Researcher: The target is the DUF218 domain-containing protein from Candidatus Niyogibacteria: MKSSEAVAVLGGSLVKKDGKWRTTNFDEGDNFGVQGDRIRVIAASLLYKKKKTKIIALGGRGQLENIPDSPPVSEIIKDELVELGVNTEDVFCEKKSGNTFRQLVELGKIVNKEKLKKVVLITNEWHFPRVRAMLEYNPVLTKQFFGCKILFTNAESILLKYDSEKWRKVIEVAHESDAMKKRIARESAGVKQIKEGTYNYGN

The starting nanobody is: DVQLQASGGGSVQAGGSLRLSCVASQNIDIFYLMGWYRQVPGSQRERVALITRTLTIYAGSVEGRFTISRDNAKNSIYLQMNNLKPEDSAVYYCRALSLKDYWGQGTQVTVSS

Backbone model:
């Protein structure tokens, strides 16, 4: 793939069910609320079917690094994309990052190394306020992406556009849930901290 | 505390239009979700249209006929209802979600054949 454009999928979390690791559904949240990063993968596959592009799957082991058999999130994202019909050679896995900020730093390195001019960035709607705040207020990230247009693309919009009959109710139920309320509260606190300069970006 | 005031209901012939309004007593940018729900006596309250900061989501039965919109300057959401059908007759409620779950009082919509 020799384009100046790529699709980037921010990694979330994993669950292990029946001996198999996979991305999470909305009802597979954690102590901080809703998850639902499976739809990021589905959205990327739907865009790929419309126009084949290079896909950058982002995320290492993160919180799971102390669990012996846990894989990098990006490898599971790639596996799921391939199951959905994406050619394996079109997916690059970034495996070093342990959190959202580090995923964006690693994406910025790829953007600059590959001279990308445009990135379609996919994550959940609930996640984007904090992602946007990082890109706007963190000097490392603003510098890394200066010459690259980021198209913020929430996965829910893609699913509602191309597969609404299947996904409308799932998205509605998720957005009305107490788990979403809890997640939004946590994400909003993070956005406030980023804007005030008190956010702990981690290592 | 936030108060939601719903208005704009009424009686109309099938094929007609109505516009519902819901005005919040405070700035609505604190809500991650607002929406319209409706209820017919003896039935569960059902979703009609939802709006987030980035999404609009419609029930299948109203898609293409109803439009939800948001005006932050007026602390309001609206529901434009076109090509109304008798089965759209219900009490319509607005809702807003943040850390708390707020509901407005209903406004009656009656569509006659």
């Amino acid at each position: 793939m020799k384009s100046s454009e790529a699709v980037a999928v921010l990694g979330g979390s994993l669950v292990k069910k029946d001996g198999k690791w996979r991305t999470t559904n909305f009802d597979e949240g954690d102590n901080f609320g809703v998850q639902g990063d499976r739809i990021r993968v589905i959205a990327a596959s739907l865009l790929y079917k419309k126009k084949k592009t290079k896909i950058i799957a982002l995320g290492g082991r993160g919180q799971l690094e102390n669990i012996p058999d846990s894989p990098p999130v990006s490898e599971i994202i790639k596996d799921e994309l391939v199951e959905l019909g994406v050619n394996t050679e079109d997916v690059f896995c970034e495996k070093k990052s342990g959190n959202t900020f580090r995923q964006l730093v690693e994406l910025g390195k790829i953007v600059n190394k590959e001279k990308l001019k445009k990135v379609v960035l996919i994550t959940n709607e609930w996640h984007f306020p904090r992602v946007r705040a990082m890109l706007e207020y963190n000097p490392v990230l603003t510098k890394q992406f200066f010459g690259c247009k980021i198209l913020f693309t929430n996965a829910e919009s893609i699913l509602l556009k191309y597969d609404s009959e299947k996904w409308r109710k799932v998205i509605e139920v998720a957005h009305e849930s107490d788990a979403m309320k809890k997640r939004i509260a946590r994400e909003s606190a993070g956005v406030k901290q980023i804007k005030e300069g008190t956010y702990n970006y981690g290592n | 505390d936030v108060q939601l005031q719903a208005s704009g209901g009424g009686s109309v012939q099938a094929g007609g239009s109505l516009r519902l309004s819901c005005v919040a007593s405070q700035n609505i940018d604190i809500f991650y979700l607002m929406g319209w729900y409706r209820q017919v006596p003896g039935s569960q309250r059902e979703r009609v249209a939802l709006i987030t900061r980035t999404l609009t989501i419609y029930a299948g039965s109203v898609e293409g006929r109803f439009t939800i919109s948001r005006d932050n300057a007026k602390n309001s959401i609206y529901l434009q209802m076109n090509n109304l059908k008798p089965e759209d007759s219900a009490v319509y409620y607005c809702r807003a979600l943040s850390l708390k779950d707020y509901w407005g009082q209903g406004t009656q919509v009656t569509v006659s054949s």

Modeller: All structures here are predicted, and each substitution's effect is inferred from how a model rates the interface, not from measurement.

Researcher: Numbering sequentially along each chain, the first round makes L33Y in the binder's CDR1 and I57K in CDR2. What happens?

Modeller: The pair is strongly disfavored by the calculation. In the parent, the running best design, L33 rests against target H175, and I57 against target L160, R168 and E172. The variant has no reliable placement. Lysine may be repelled by target R168, but the larger tyrosine could also be responsible.

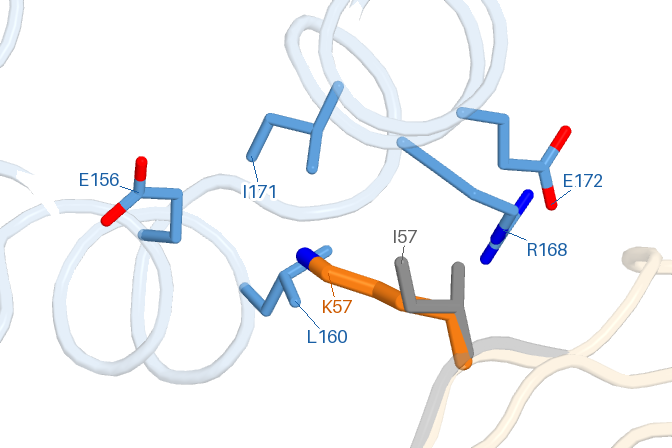
I57K is overlaid on the parent's pose near target L160, R168 and E172, with the old side chain gray, the new one orange and target residues blue. Throughout, dashed lines are the polar contacts of just the one model drawn; only those that persist from model to model count as bonds in the text.

Researcher: What about I57W alone?

Modeller: It scores far below the parent, and the model cannot place it with confidence. Isoleucine probably fits against target L160 and the carbon stretches of R168 and E172 in a way that a bulky indole cannot.

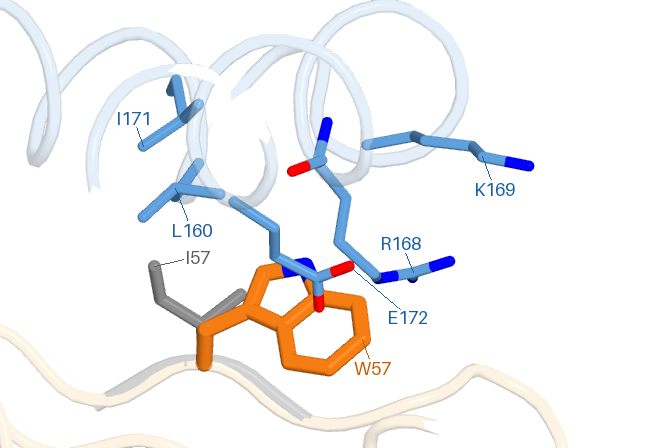
I57W is overlaid on the parent's pose beside target L160, R168 and E172.

Researcher: And T52H with T54K, both in CDR2?

Modeller: The modelled interface deteriorates sharply. Both parent threonines hydrogen-bond to target E125, and T54 also to target N154. Longer side chains may disrupt these short-range bonds despite lysine's complementary charge, though no dependable pose shows this.

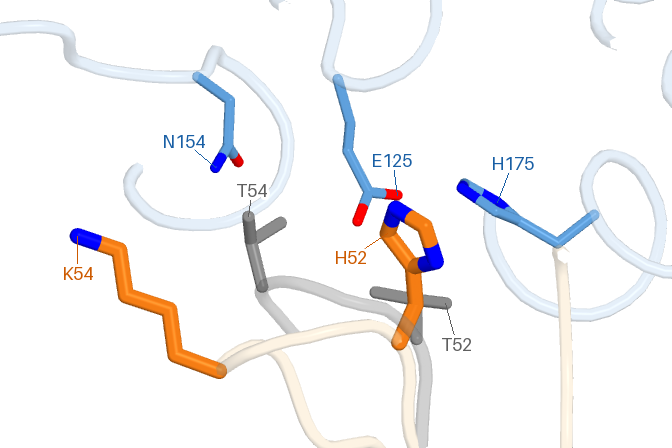
T52H and T54K are laid onto the parent's pose near target E125, N154 and H175.

Researcher: How do Y32F in CDR1 and Y58R in CDR2 fare?

Modeller: That variant is much less likely to bind, by the model. Y32 normally lies against target M180, K181 and I184, while the backbone of Y58 hydrogen-bonds to target R168. The new contacts are uncertain. Either losing the hydroxyl at 32 or adding positive charge near target R168 could hurt.

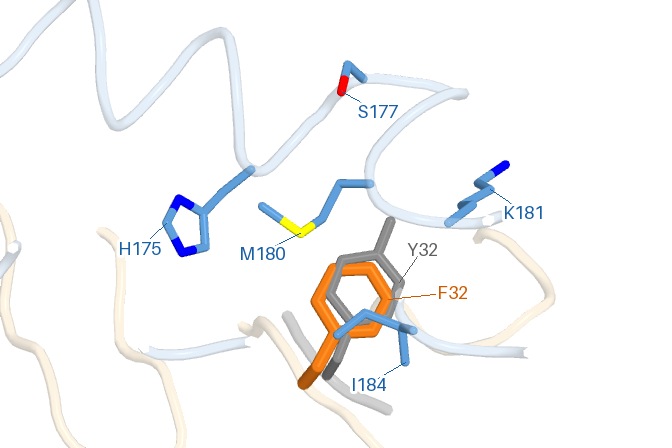
Y32F is shown with target M180, K181 and I184.

Researcher: Next is Y58E, with K100N in CDR3.

Modeller: This scores above the parent and replaces it. E58 keeps the backbone bond to target R168, and position 100 makes no lasting contact before or after. Binder L33 gains packing against target E176 as binder Y37 loses it, and binder E63 loses its salt bridge to target R168. These shifts do not clearly explain the gain or single out either substitution.

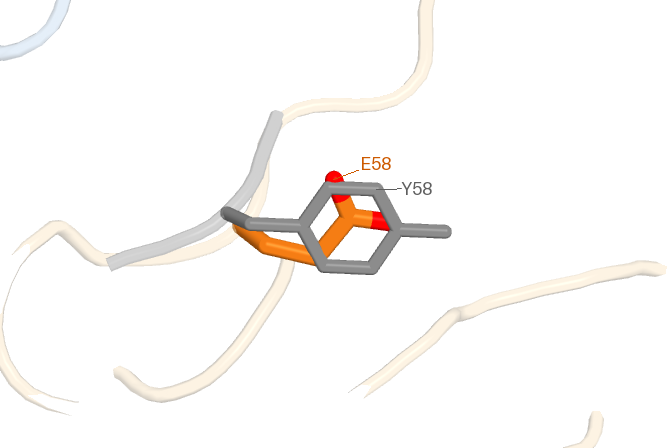
Y58E is shown with no target residue close enough to draw.

Researcher: What does R53L do in CDR2?

Modeller: The modelled interface improves, and L53 is carried forward. Arginine only grazes target E125, whereas leucine packs against it and adds a backbone hydrogen bond. Binder L55 also reaches target L160. Leucine seems to let the loop settle closer, even though arginine's charge looks the better match for glutamate.

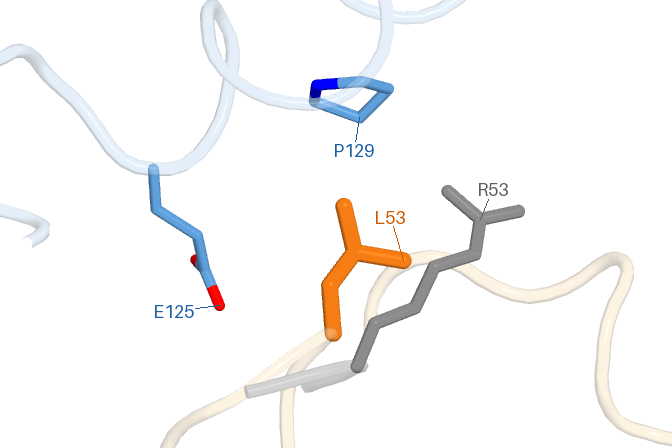
R53L is shown beside target E125 and P129.

Researcher: And T54H, next door?

Modeller: The calculation strongly disfavors it. Histidine retains the backbone bond and packing with target E125 but loses threonine's side-chain bonds to target E125 and N154. Binder L53 and L55 also lose packing against target E125 and L160, respectively, suggesting that the loop sits less snugly.

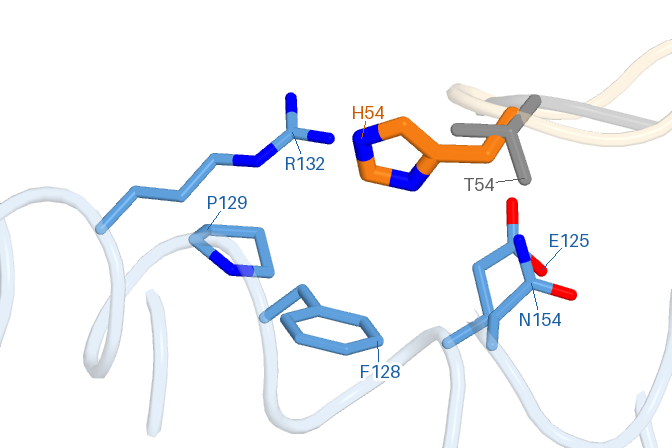
T54H is shown among target E125, F128, P129 and N154.

Researcher: What about M34L in CDR1 together with T54Y?

Modeller: The pair is favored by the calculation, and both join the parent. Tyrosine also gives up threonine's side-chain bonds, but keeps the backbone bond and extends its packing from target E125 to F128 and P129. Binder Y32 gains a hydrogen bond to the backbone of target K181. Covering nonpolar rings plausibly repays the lost bonds. Position 34 has no persistent contact either way, although M34L could contribute indirectly.

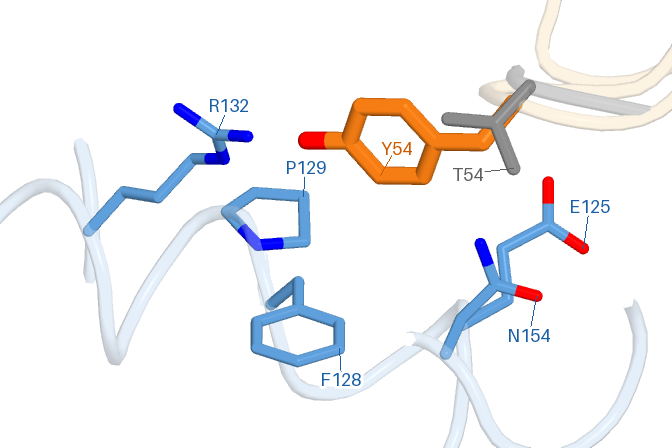
T54Y is shown among target E125, F128, P129 and N154.

Researcher: The next round combines L50N and Y54F in CDR2.

Modeller: It scores far below the parent, with no trustworthy pose. The substitutions replace the leucine lying against target E172 with a polar amide and remove the hydroxyl from the ring beside target E125, F128 and P129. Their effects cannot be separated.

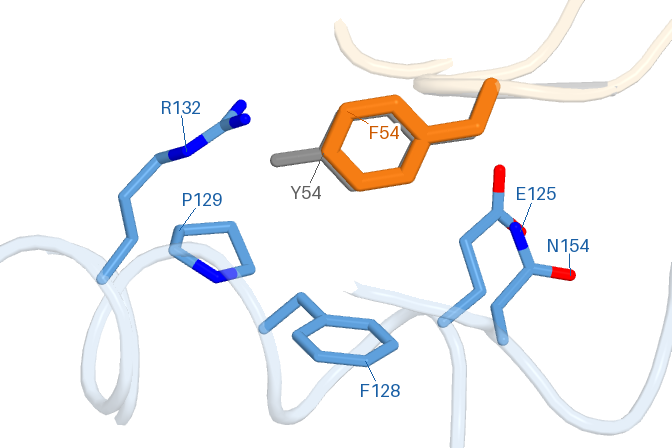
Y54F is shown with target E125, F128, P129 and R132.

Researcher: How does Y32R do by itself?

Modeller: By the model, it is far less likely to bind, and its placement is unresolved. Tyrosine supplies a flat surface for target M180, K181 and I184, plus the bond to the K181 backbone. Arginine probably matches that largely nonpolar patch poorly and brings like charge near the lysine.

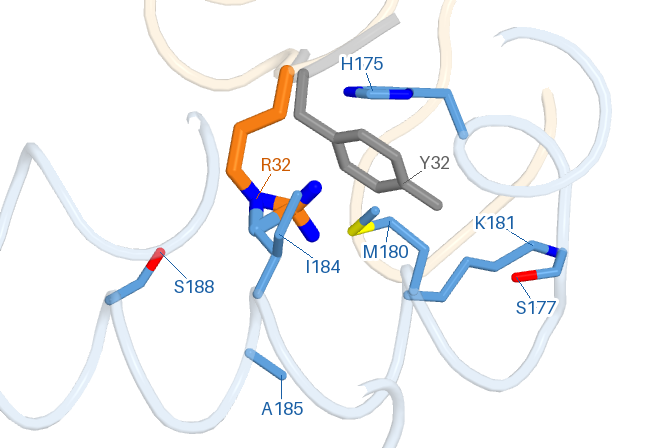
Y32R is shown near target M180, K181 and I184.

Researcher: And Y32I with L50N?

Modeller: The modelled interface deteriorates severely, leaving no clear arrangement to inspect. Isoleucine is hydrophobic but cannot reproduce tyrosine's hydrogen bond to target K181. L50N may also disturb the packing against target E172.

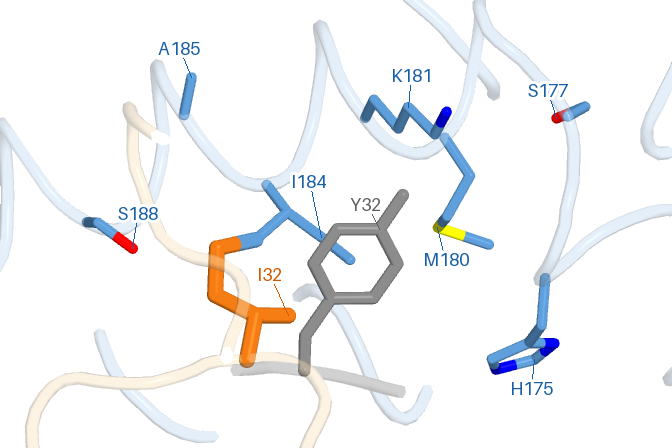
Y32I is shown alongside target M180, K181 and I184.

Researcher: What if Y32L accompanies L50N?

Modeller: This too is heavily disfavored, with no settled pose. Leucine likewise lacks tyrosine's reach and hydroxyl for the patch around target K181. However, every variant containing L50N falls far, so that substitution alone might account for the loss.

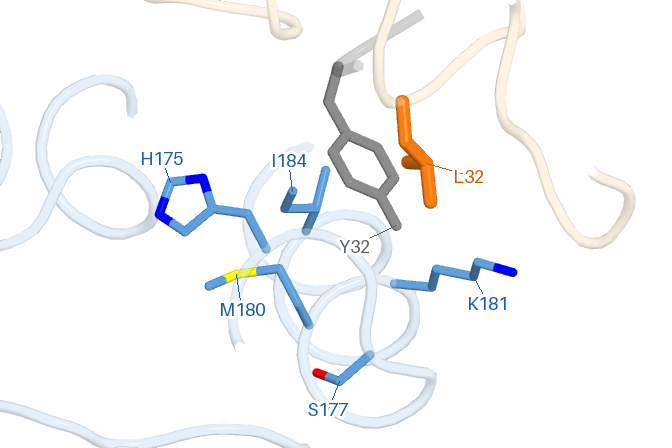
Y32L is shown beside target M180, K181 and I184.

Researcher: What comes of L53H with Y54R?

Modeller: Binding becomes much less likely, by the model. In the parent, both positions make backbone bonds to target E125 and cover target P129. The variant cannot be placed reliably. More polar side chains may suit that surface poorly, and arginine could be repelled by nearby target R132.

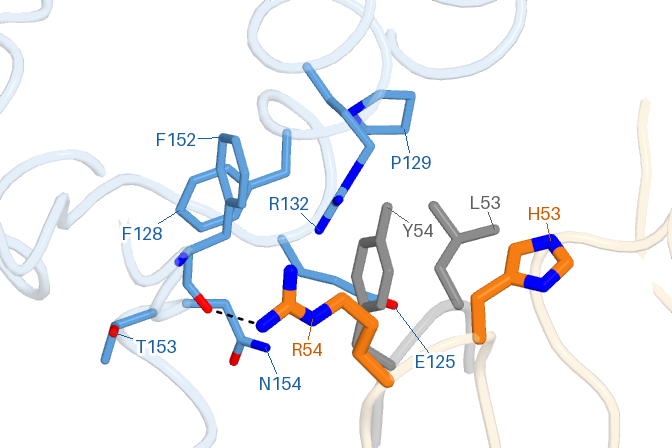
L53H and Y54R are shown with target E125, F128, P129 and R132.

Researcher: How about I30D in CDR1 and L99I in CDR3?

Modeller: They score below the parent. Position 30 has no regular contact in either form. L99 only brushes target K181 and A185, while I99 makes a backbone hydrogen bond to K181. Binder Y32 gains a bond to the backbone of target H175, and binder Y37 regains packing against target E176. These added contacts leave the decline unexplained.

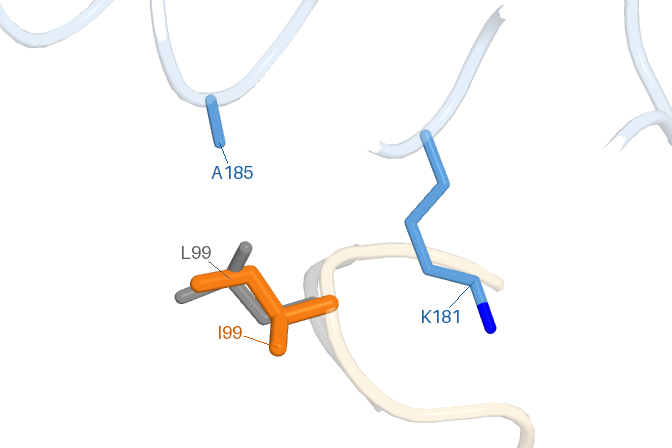
L99I is shown near target K181 and A185.

Researcher: And L50F with E58D?

Modeller: The calculation disfavors them by a wide margin. Phenylalanine keeps leucine's contact with target E172 and adds H175. Aspartate keeps the backbone bond to target R168 and adds a salt bridge. Binder Y37 gains packing against target E176, but binder I57 loses its contact with target R168. That may signal a disturbed fit, though neither substitution can be blamed individually.

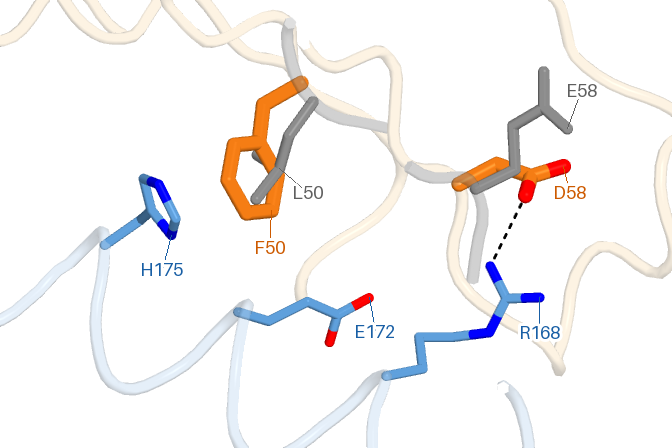
L50F and E58D are shown with target R168, E172 and H175.

Researcher: What does the reversion L53R do?

Modeller: It scores far below the parent. Leucine's backbone bond to target E125 and packing against E125 and P129 give way to glancing contact. This agrees with the earlier round at this position, again isolating a preference for leucine over arginine.

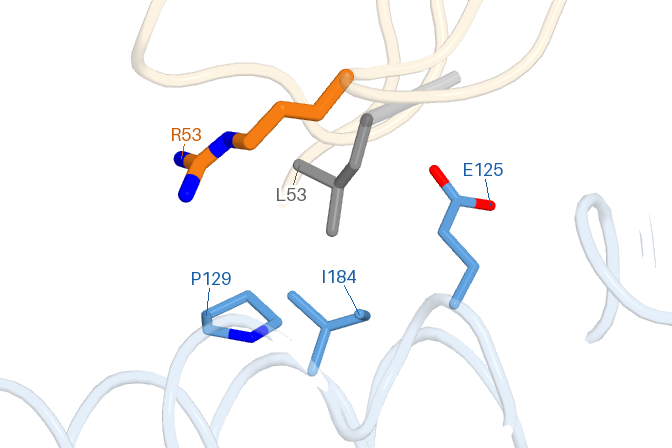
L53R is shown beside target E125, P129 and I184.

Researcher: And L53R combined with I57E?

Modeller: The modelled interface deteriorates greatly, and no convincing pose emerges. L53R is already costly alone, so glutamate's share is unknown. It replaces a hydrophobic contact with target L160, R168 and E172, and any attraction to R168 may be offset by repulsion from E172.

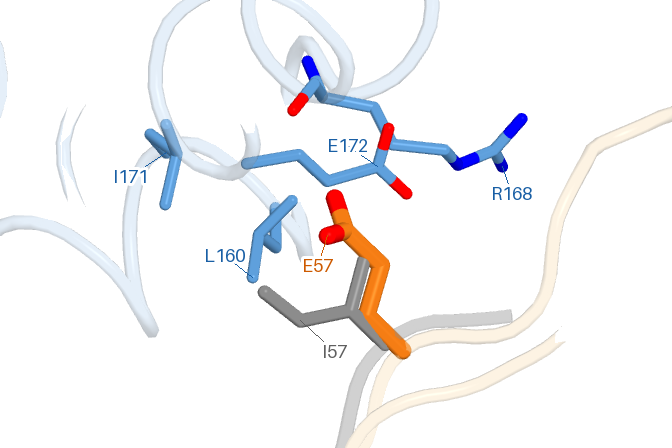
I57E is overlaid on the parent's pose near target L160, R168 and E172.

Researcher: Which design comes out best overall?

Modeller: The one carrying M34L, R53L, T54Y, Y58E and K100N, which scores far above the start and has a confidently predicted interface: DVQLQASGGGSVQAGGSLRLSCVASQNIDIFYLLGWYRQVPGSQRERVALITLYLTIEAGSVEGRFTISRDNAKNSIYLQMNNLKPEDSAVYYCRALSLNDYWGQGTQVTVSS

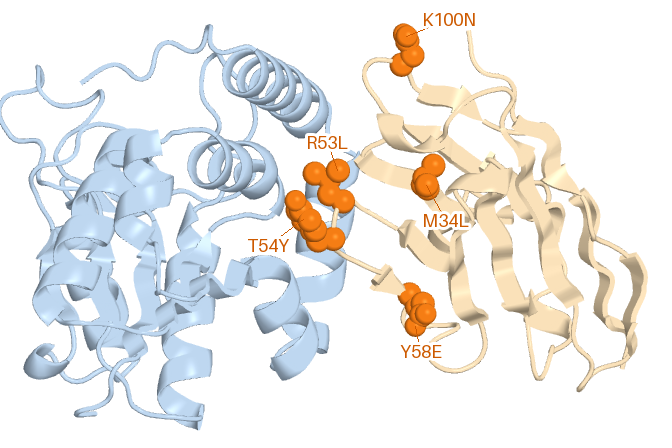
The final complex shows the target in pale blue and the binder in pale orange, with side chains that differ from the start as orange spheres.

Researcher: What does this target want from a binder?

Modeller: The predictions favor a CDR2 fitted closely around target E125, with hydrogen bonds from binder T52 and the backbone at 53 and 54. Leucine at 53, covering target E125 and P129, has the clearest support. Tyrosine at 54, favored alongside M34L, extends onto target F128. Aliphatic binder residues L50, L55 and I57 together cover target E156, S157, L160, R168 and E172.

In CDR1, the favored design keeps Y32 against target M180, K181 and I184, and L33 against target H175. Binder R47 forms salt bridges with target E172 and E176, and binder R95 and Y37 also engage E176, though these three positions are never varied.

The predictions argue against arginine at binder 32 or 53, histidine at 54 and tryptophan at 57. Charge at 57 and asparagine or phenylalanine at 50 also look unfavorable, but only on evidence from paired substitutions. Overall, the model appears to reward close fit more than an extra contact or a matching charge.